# Recognition of DNA polymerase III subunit chi by a minibinder

The target was DNA polymerase III subunit chi from Candidatus Erwinia haradaeae.

Target sequence: MTNVTFYLLPPENSSQETTIKDKLIYYLAHTNWCTGKRILISCPSEKEAVKIDQALWNQPTYSFVPHNLAQQGPSYGAPIEITWSNQVFTGPRNLLINLLPYLINSFSEFLEIIDFAPNEQPWKQLARNRYKKYQSLGYQIDIQKIRSEHI

Starting binder: MTKEEVDKLIDKAYDESYKAFKKEKEEIDKRSDLSEKEKFKEEYKAYKKYSFEYAEKVEKLRKKLKEQ

Co-folded model of the target and the binder:
Amino acid sequence: MTNVTFYLLPPENSSQETTIKDKLIYYLAHTNWCTGKRILISCPSEKEAVKIDQALWNQPTYSFVPHNLAQQGPSYGAPIEITWSNQVFTGPRNLLINLLPYLINSFSEFLEIIDFAPNEQPWKQLARNRYKKYQSLGYQIDIQKIRSEHI
Amino acid sequence: MTKEEVDKLIDKAYDESYKAFKKEKEEIDKRSDLSEKEKFKEEYKAYKKYSFEYAEKVEKLRKKLKEQ
């Protein structure tokens, strides 16, 4: 049975270097690695993937999180791999952290999915479409509303 | 092996690998033959090396616990 955790994001200040979503991604990657999971972070662009790859180096500070861009790490794959577009990744993996407005083709290979619903259109509606897809597949969905206050 | 014993070994692996990384970083920082950009590249390589060594130890330990 696939479990989905769906984070509802608050409105964001676009001037921030590191958004609430960014902080949550780094936290979730670290904590899920610590509980024994191998993770795929699927990004909308190379720019976003590189940003996350570099940030996991020191966010949170001293995390020592074992990560790499897909196809650039060891042959057995890093515990956390980061893709953009439809890149090949080293499997198998327990957890998909989806940063795309749509589902990757391999989404059904994961027993656990973390997804995000931005507060802004059209991304909010696209997230609702993904929610309906998960629901139609009989996935178990947990909704987590993230407050705009300090995280 | 108990979960507590595995967790202790994981903590030890973290400490050993991170300490080795910090030692190599100190040696890189001392290199007067490297530019700041080159030092950053070498530090990045060292971080990847030791974090992957740590990850390998952790995954082996977790596999042993799961198989009991």

Every structure and binding effect described here was inferred by computation, and none was observed in an experiment.

## The face of the binder's second helix

Swapping in E43->F + Y47->P gave a weaker predicted binder than the starting baseline. The binder's E43 and Y47 had both rested against the target's W57, and Y47 had also touched F64 and hydrogen-bonded to the backbone of F64 and V65. The new design had no reliable binding pose. Proline removes the ring and disrupts helices, making it the likelier culprit, though the edits were not separated.

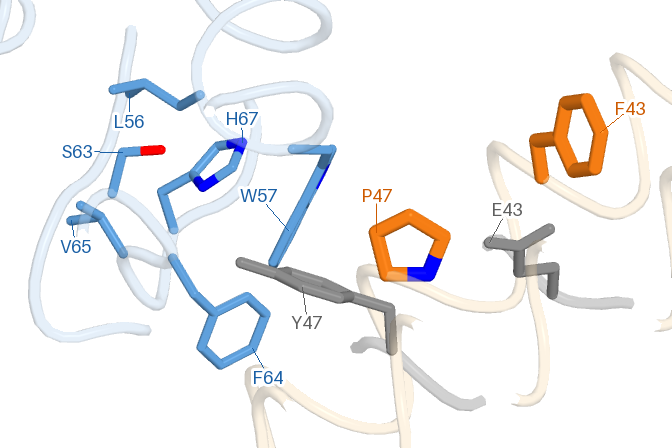
Y47->P + E43->F near the target's W57, F64 and V65, with old side chains gray, new ones orange and target residues blue. Throughout, dashed lines are the polar contacts of just the one model drawn; some don't hold up in repeat predictions, and the text doesn't count them.

F52->N + A55->W was predicted to be unfavorable for binding. The binder's F52 had spread across the target's P66, H67, N68, P74 and A78, while A55 sat against W33, P66 and P79. No dependable pose remained. Asparagine offers little to a proline-rich surface, and tryptophan may have overfilled the alanine's space.

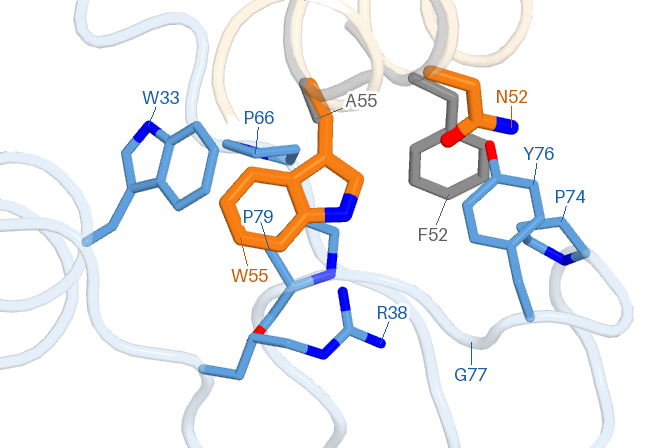
F52->N + A55->W overlaid on the baseline pose, near the target's W33, P66, P74 and P79.

E59->D + R62->D was a predicted loss for binding. The binder's E59 had leaned on the target's W33 and formed a salt bridge with R38, while R62 touched G36 and hydrogen-bonded to the backbone of W33 and C34. The pose became uncertain. Aspartate has less reach than glutamate and cannot replace arginine as a donor to backbone carbonyls.

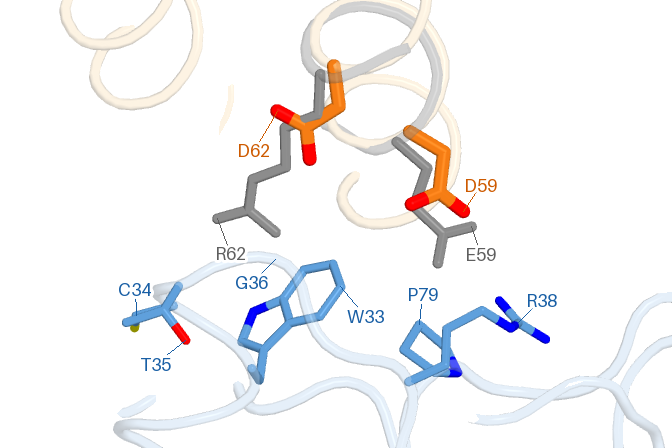
R62->D + E59->D overlaid on the baseline pose, near the target's W33, C34, G36 and R38.

Binding was modelled for K48->S, and the edit hurt it. The lysine had formed a salt bridge with the target's D53 and hydrogen bonds with N68 and the H67 backbone. With serine, the binder could not be placed reliably, perhaps because a short, neutral side chain could not reach these partners.

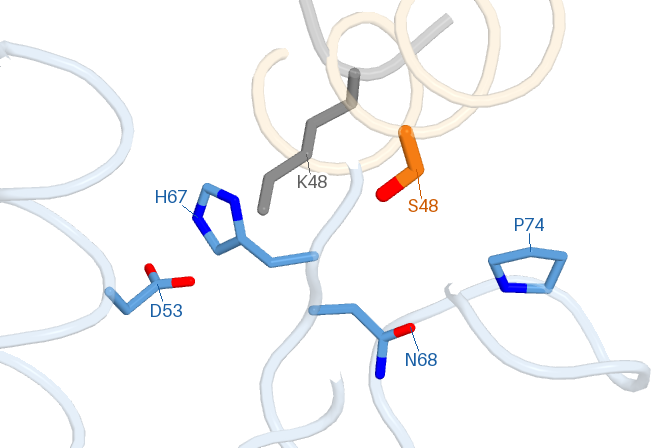
K48->S beside the target's D53, H67 and N68.

The bottom line on Y47->H was poorer predicted binding. Histidine kept a ring at this position but yielded no trustworthy pose. It may have been too short to span the target's W57 and the F64–V65 backbone as tyrosine had, without finding a useful substitute contact.

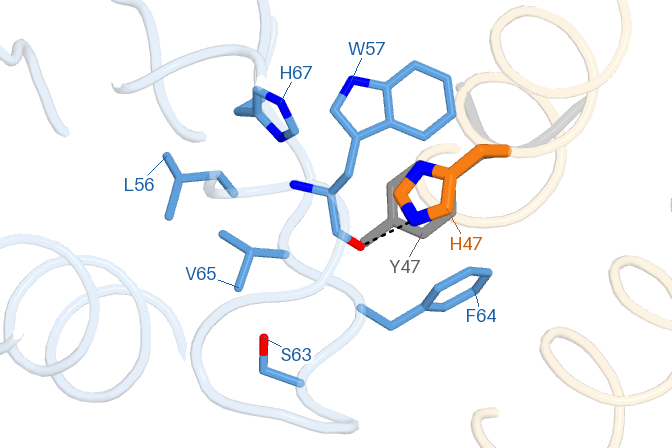
Y47->H beside the target's W57, F64 and V65.

## Around the target's F64 loop and W57 helix

Swapping in S51->T produced a far stronger predicted binder, which became the baseline. Like serine, threonine lay against the target's F64 and P66, and its extra methyl group plausibly filled that nonpolar space more snugly. The gain came even though the binder's K48 lost its salt bridge to D53 and its bond to the H67 backbone, so those links appeared dispensable here.

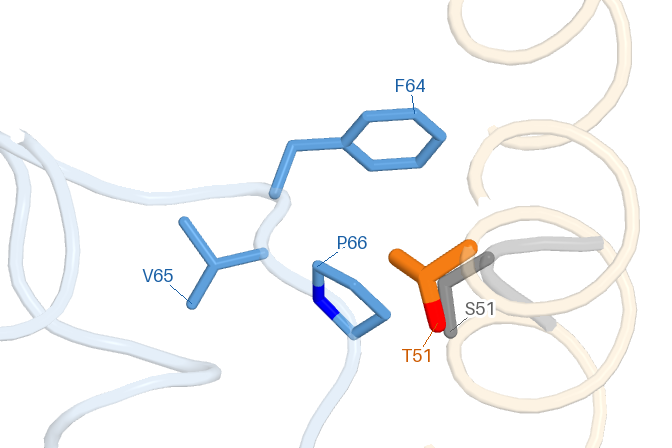
S51->T against the target's F64, V65 and P66.

T51->R + E59->D was strongly unfavorable for predicted binding. No convincing pose replaced the one in which T51 met the target's F64 and P66, and E59 met W33 and R38. A long, charged arginine probably fitted the threonine's site badly, although the shortened acid may also have contributed.

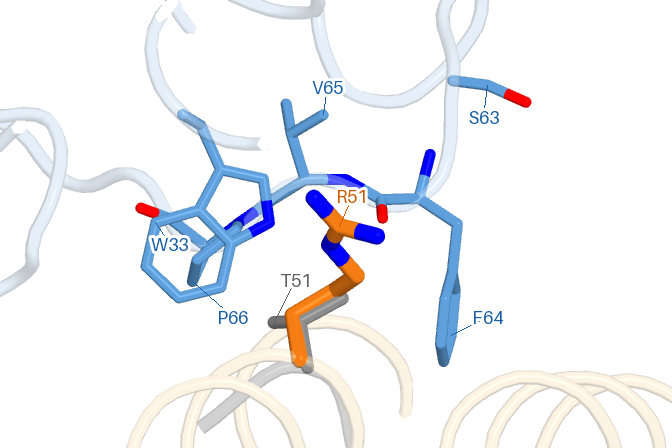
T51->R overlaid on the baseline pose, near the target's W33, F64 and P66.

Y47->F + T51->A was a large predicted loss for binding. The edits removed the hydroxyl of a tyrosine that had bonded to the target's F64 backbone and trimmed the side chain lying against F64 and P66. The binder's position became unclear, and either subtraction could have been responsible.

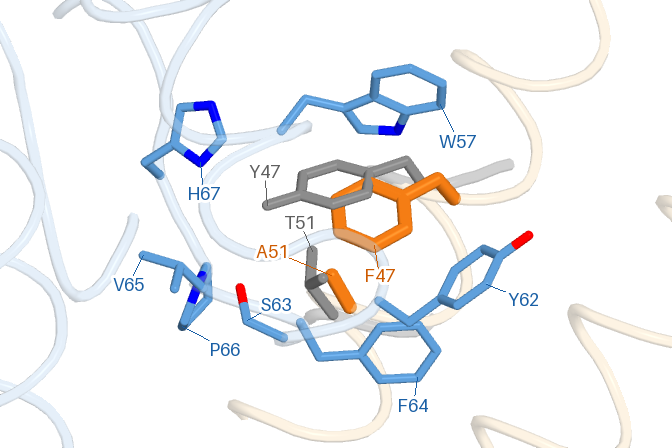
Y47->F + T51->A near the target's W57, F64, V65 and P66.

Binding was computed for Y44->R + Y54->F, which hurt it severely. In the baseline, the binder's Y44 lay against the target's W57 and its Y54 against F64. The design had no credible pose. Arginine may have been a poor replacement for a ring beside W57, but the missing hydroxyl at 54 could not be ruled out.

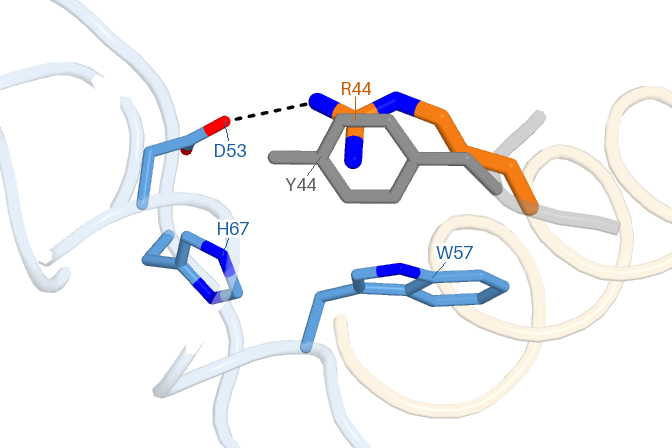
Y44->R beside the target's D53, W57 and H67.

For F40->R + E59->R, the bottom line was much poorer predicted binding. The binder's F40 had made no consistent contact in this baseline, whereas R40 reached the target's W57 and hydrogen-bonded to N58. However, R59 gave up the glutamate's contacts with W33 and R38, and the binder's R62 lost its bond to the W33 backbone. Placing a positive charge near R38 probably outweighed the new contacts.

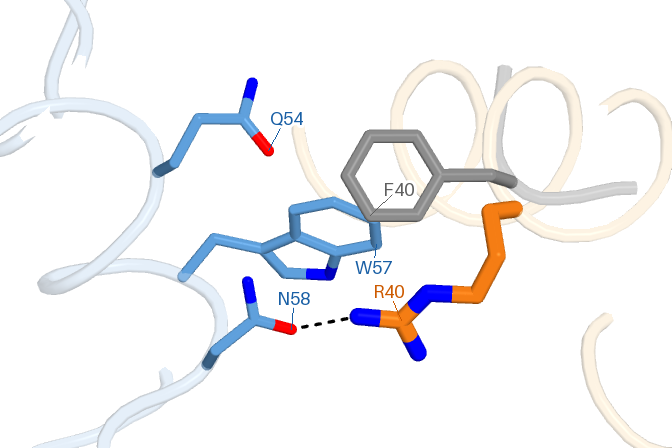
F40->R beside the target's Q54, W57 and N58.

With S17->V + T51->A swapped in, the binder was predicted to be far weaker. On the first helix, V17 touched the target's F64 as serine had, but A51 kept F64 and lost P66. Nearby, the binder's F52, Y54 and A55 parted from H67, F64 and W33, respectively. New contacts, from K22 to the target's Y62, K48 to the H67 backbone and F52 to P79, did not compensate. Both designs containing A51 fared badly, suggesting that alanine underfilled the site, though neither tested it alone.

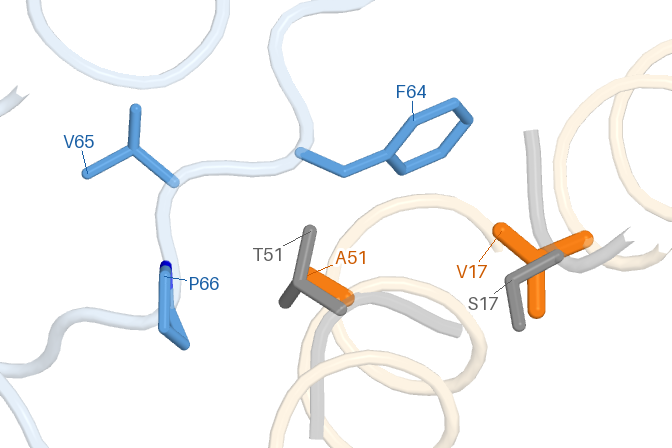
T51->A + S17->V near the target's F64, V65 and P66.

E43->D + Y47->Q was roughly neutral for predicted binding, and the baseline was kept. Neither acid at 43 held a lasting contact. Q47 gave up the tyrosine's contacts with the target's F64 but stayed against W57 and hydrogen-bonded to its backbone. A ring at 47 was therefore not essential in this setting, perhaps because a flexible amide could find another backbone partner.

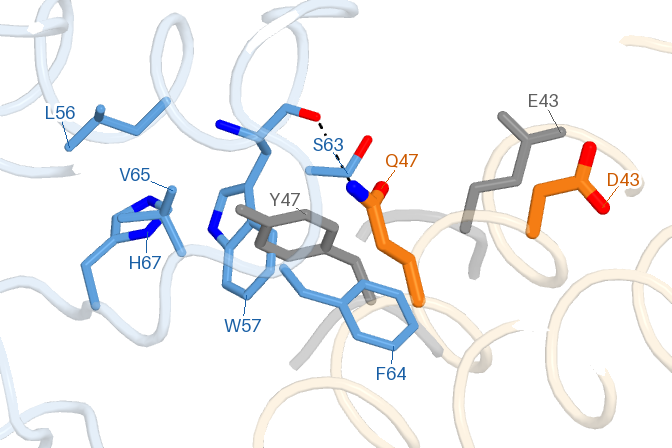
Y47->Q + E43->D near the target's W57, F64 and V65.

## From the target's W33 to its H67

K48->R + A55->I was a major predicted loss for binding. The binder's K48 had no persistent contact in this baseline, while A55 nestled against the target's W33 and P66. No reliable pose emerged. Since arginine kept the charge, crowding by the branched isoleucine was the more natural explanation, though an unproven one.

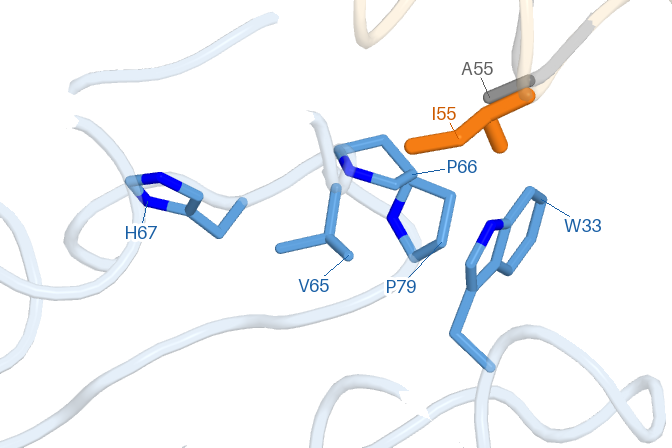
A55->I overlaid on the baseline pose, near the target's W33, P66 and P79.

Binding was modelled for Y14->K + E43->Q, which helped it, and both edits entered the baseline. K14 lay against the target's F64 as tyrosine had, and Q43 only grazed W57, while the binder's Y47 lost its bond to the F64 backbone. These contacts did not explain the gain. Both edits made the binder more positive, but whether that mattered was unresolved.

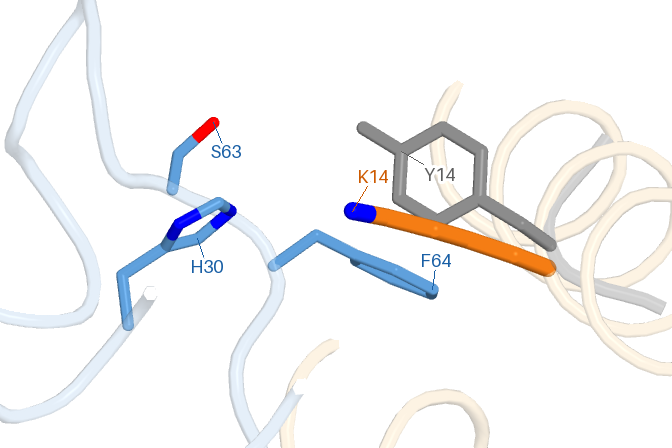
Y14->K near the target's H30, S63 and F64.

The bottom line on Y47->Q + A55->L was a steep fall in predicted binding. Y47 had now been touching the target's W57, F64 and H67 and bonding to the V65 backbone, with A55 against W33, P66 and P79. The design lacked a dependable pose. Glutamine at 47 had been tolerated in an earlier setting, so suspicion fell on leucine, another enlargement at 55.

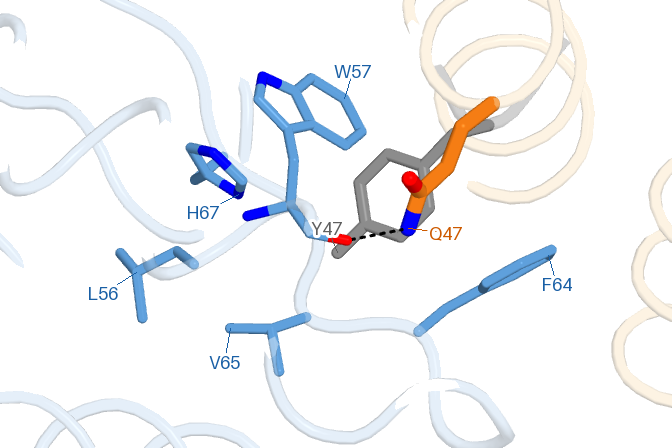
Y47->Q beside the target's W57, F64, V65 and H67.

Swapping in K48->P + E59->F left a much weaker predicted binder. Neither new residue held on to the target, so K48's hydrogen bond to N68 and E59's contacts with W33 and R38 were gone. The binder's F52, Y54 and R62 also lost links to H67, W33 and G36, respectively, while its K14 and D15 gained bonds to the target's Y62. Proline may have distorted the second helix, compounding the loss of the salt bridge.

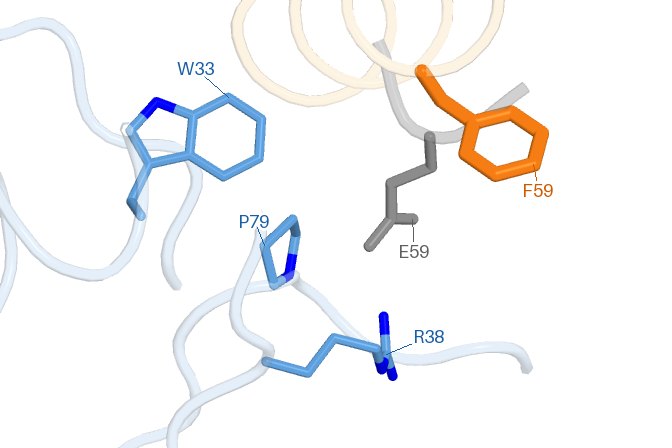
E59->F near the target's W33, R38 and P79.

## The rims around the target's W57 and W33

F21->Y + F40->Y was predicted to be favorable for binding and was carried forward. The rings kept their partners, with the binder's Y21 on the target's F64 and Y40 on W57. Y21 also gained a hydrogen bond to W57, and Y40 one to N58. Adding hydroxyls without sacrificing packing plausibly explained the gain, though their separate shares were unknown.

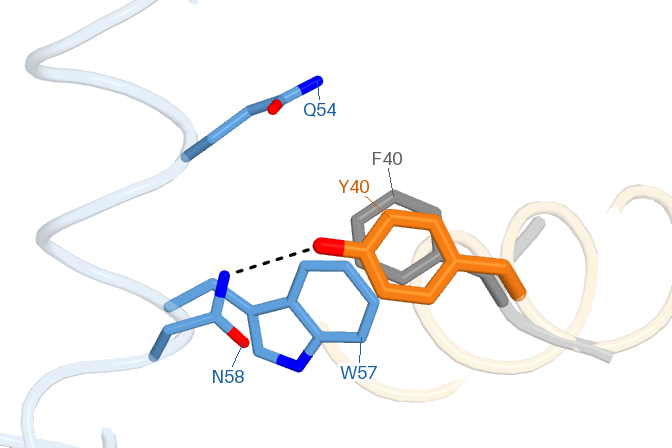
F40->Y beside the target's Q54, W57 and N58.

Y54->F + R62->G was a heavy predicted loss for binding. The binder's Y54 had touched the target's W33 and F64 and hydrogen-bonded to W33, while R62 had touched G36 and bonded to the backbone of W33 and C34. The pose could no longer be trusted. Both edits stripped hydrogen-bonding groups from around W33, and glycine may also have loosened the helix.

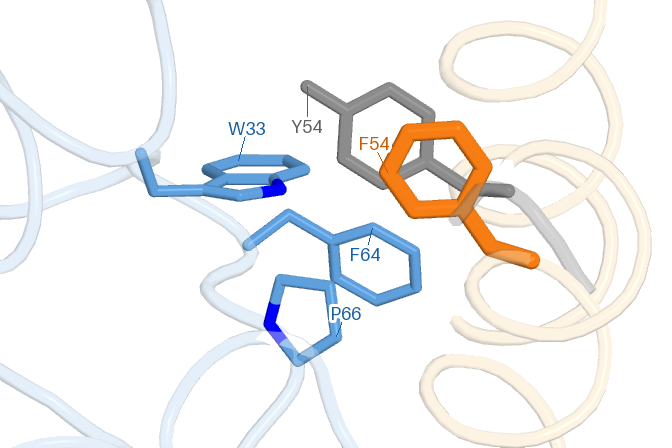
Y54->F beside the target's W33, F64 and P66.

Binding was computed for Y44->F + V58->A, which improved it, and the pair was retained. F44 gave up the tyrosine's hydrogen bonds to the target's D53 but lay against D53 and Q54 as well as W57 and H67. The binder's A58 still touched W33. Its Y47 and K48 lost bonds to the backbone of L56 and H67, respectively. Closer packing may have outweighed the lost hydrogen bonds, but neither edit could be credited alone.

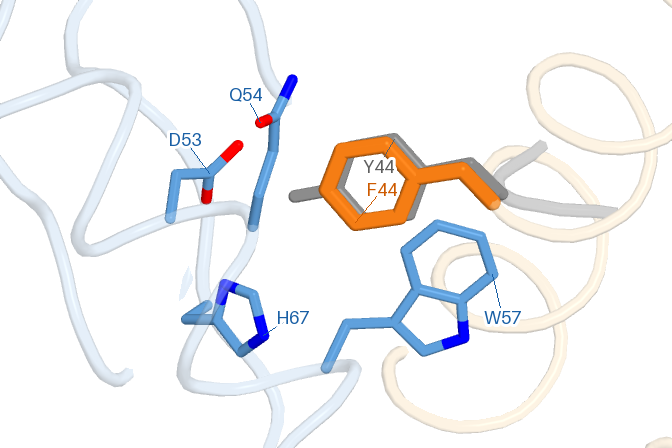
Y44->F against the target's D53, Q54, W57 and H67.

## The interface as a whole

The best design carried Y14->K + F21->Y + F40->Y + E43->Q + Y44->F + S51->T + V58->A. It was predicted to bind far better than the starting binder, with a confidently modelled interface.

Final binder: MTKEEVDKLIDKAKDESYKAYKKEKEEIDKRSDLSEKEKYKEQFKAYKKYTFEYAEKAEKLRKKLKEQ

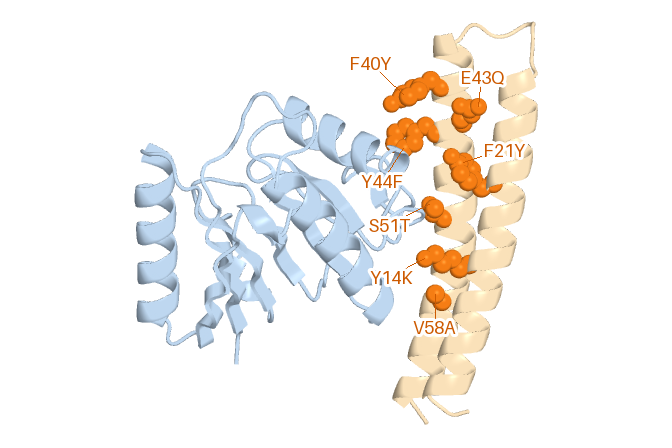
The final complex, with the target pale blue, the binder pale orange and side chains that differ from the start shown as orange spheres.

The predictions favored a binder that closely covered the target's W33, W57 and F64–P66 stretch, mainly with its second helix. Threonine at binder position 51, against F64, V65 and P66, gave the only gain traceable to a single edit. The best design flanked it with Y47 toward W57 and the loop backbone, F52 across the proline-rich patch, and a small alanine at 55. Binder residues K14, S17, Y18, Y21 and Y50 completed the cover over F64.

Around the target's W57, the predictions favored aromatic rings, with tyrosines at binder positions 21 and 40 adding hydrogen bonds and phenylalanine sufficing at 44. Around W33, they favored keeping the binder's Y54 and R62 as hydrogen-bond partners and E59 as the counter-charge to the target's R38, with alanine sufficient at 58. Lysine remained the preferred residue at 48, although its contacts came and went.

The predictions disfavored serine at 48, histidine at 47, proline within the second helix, bulk at 55, alanine or arginine at 51, and replacement of F52, Y54, E59 or R62. Apart from the first two, these cautions came from paired edits, so the blame for any one residue remained an inference.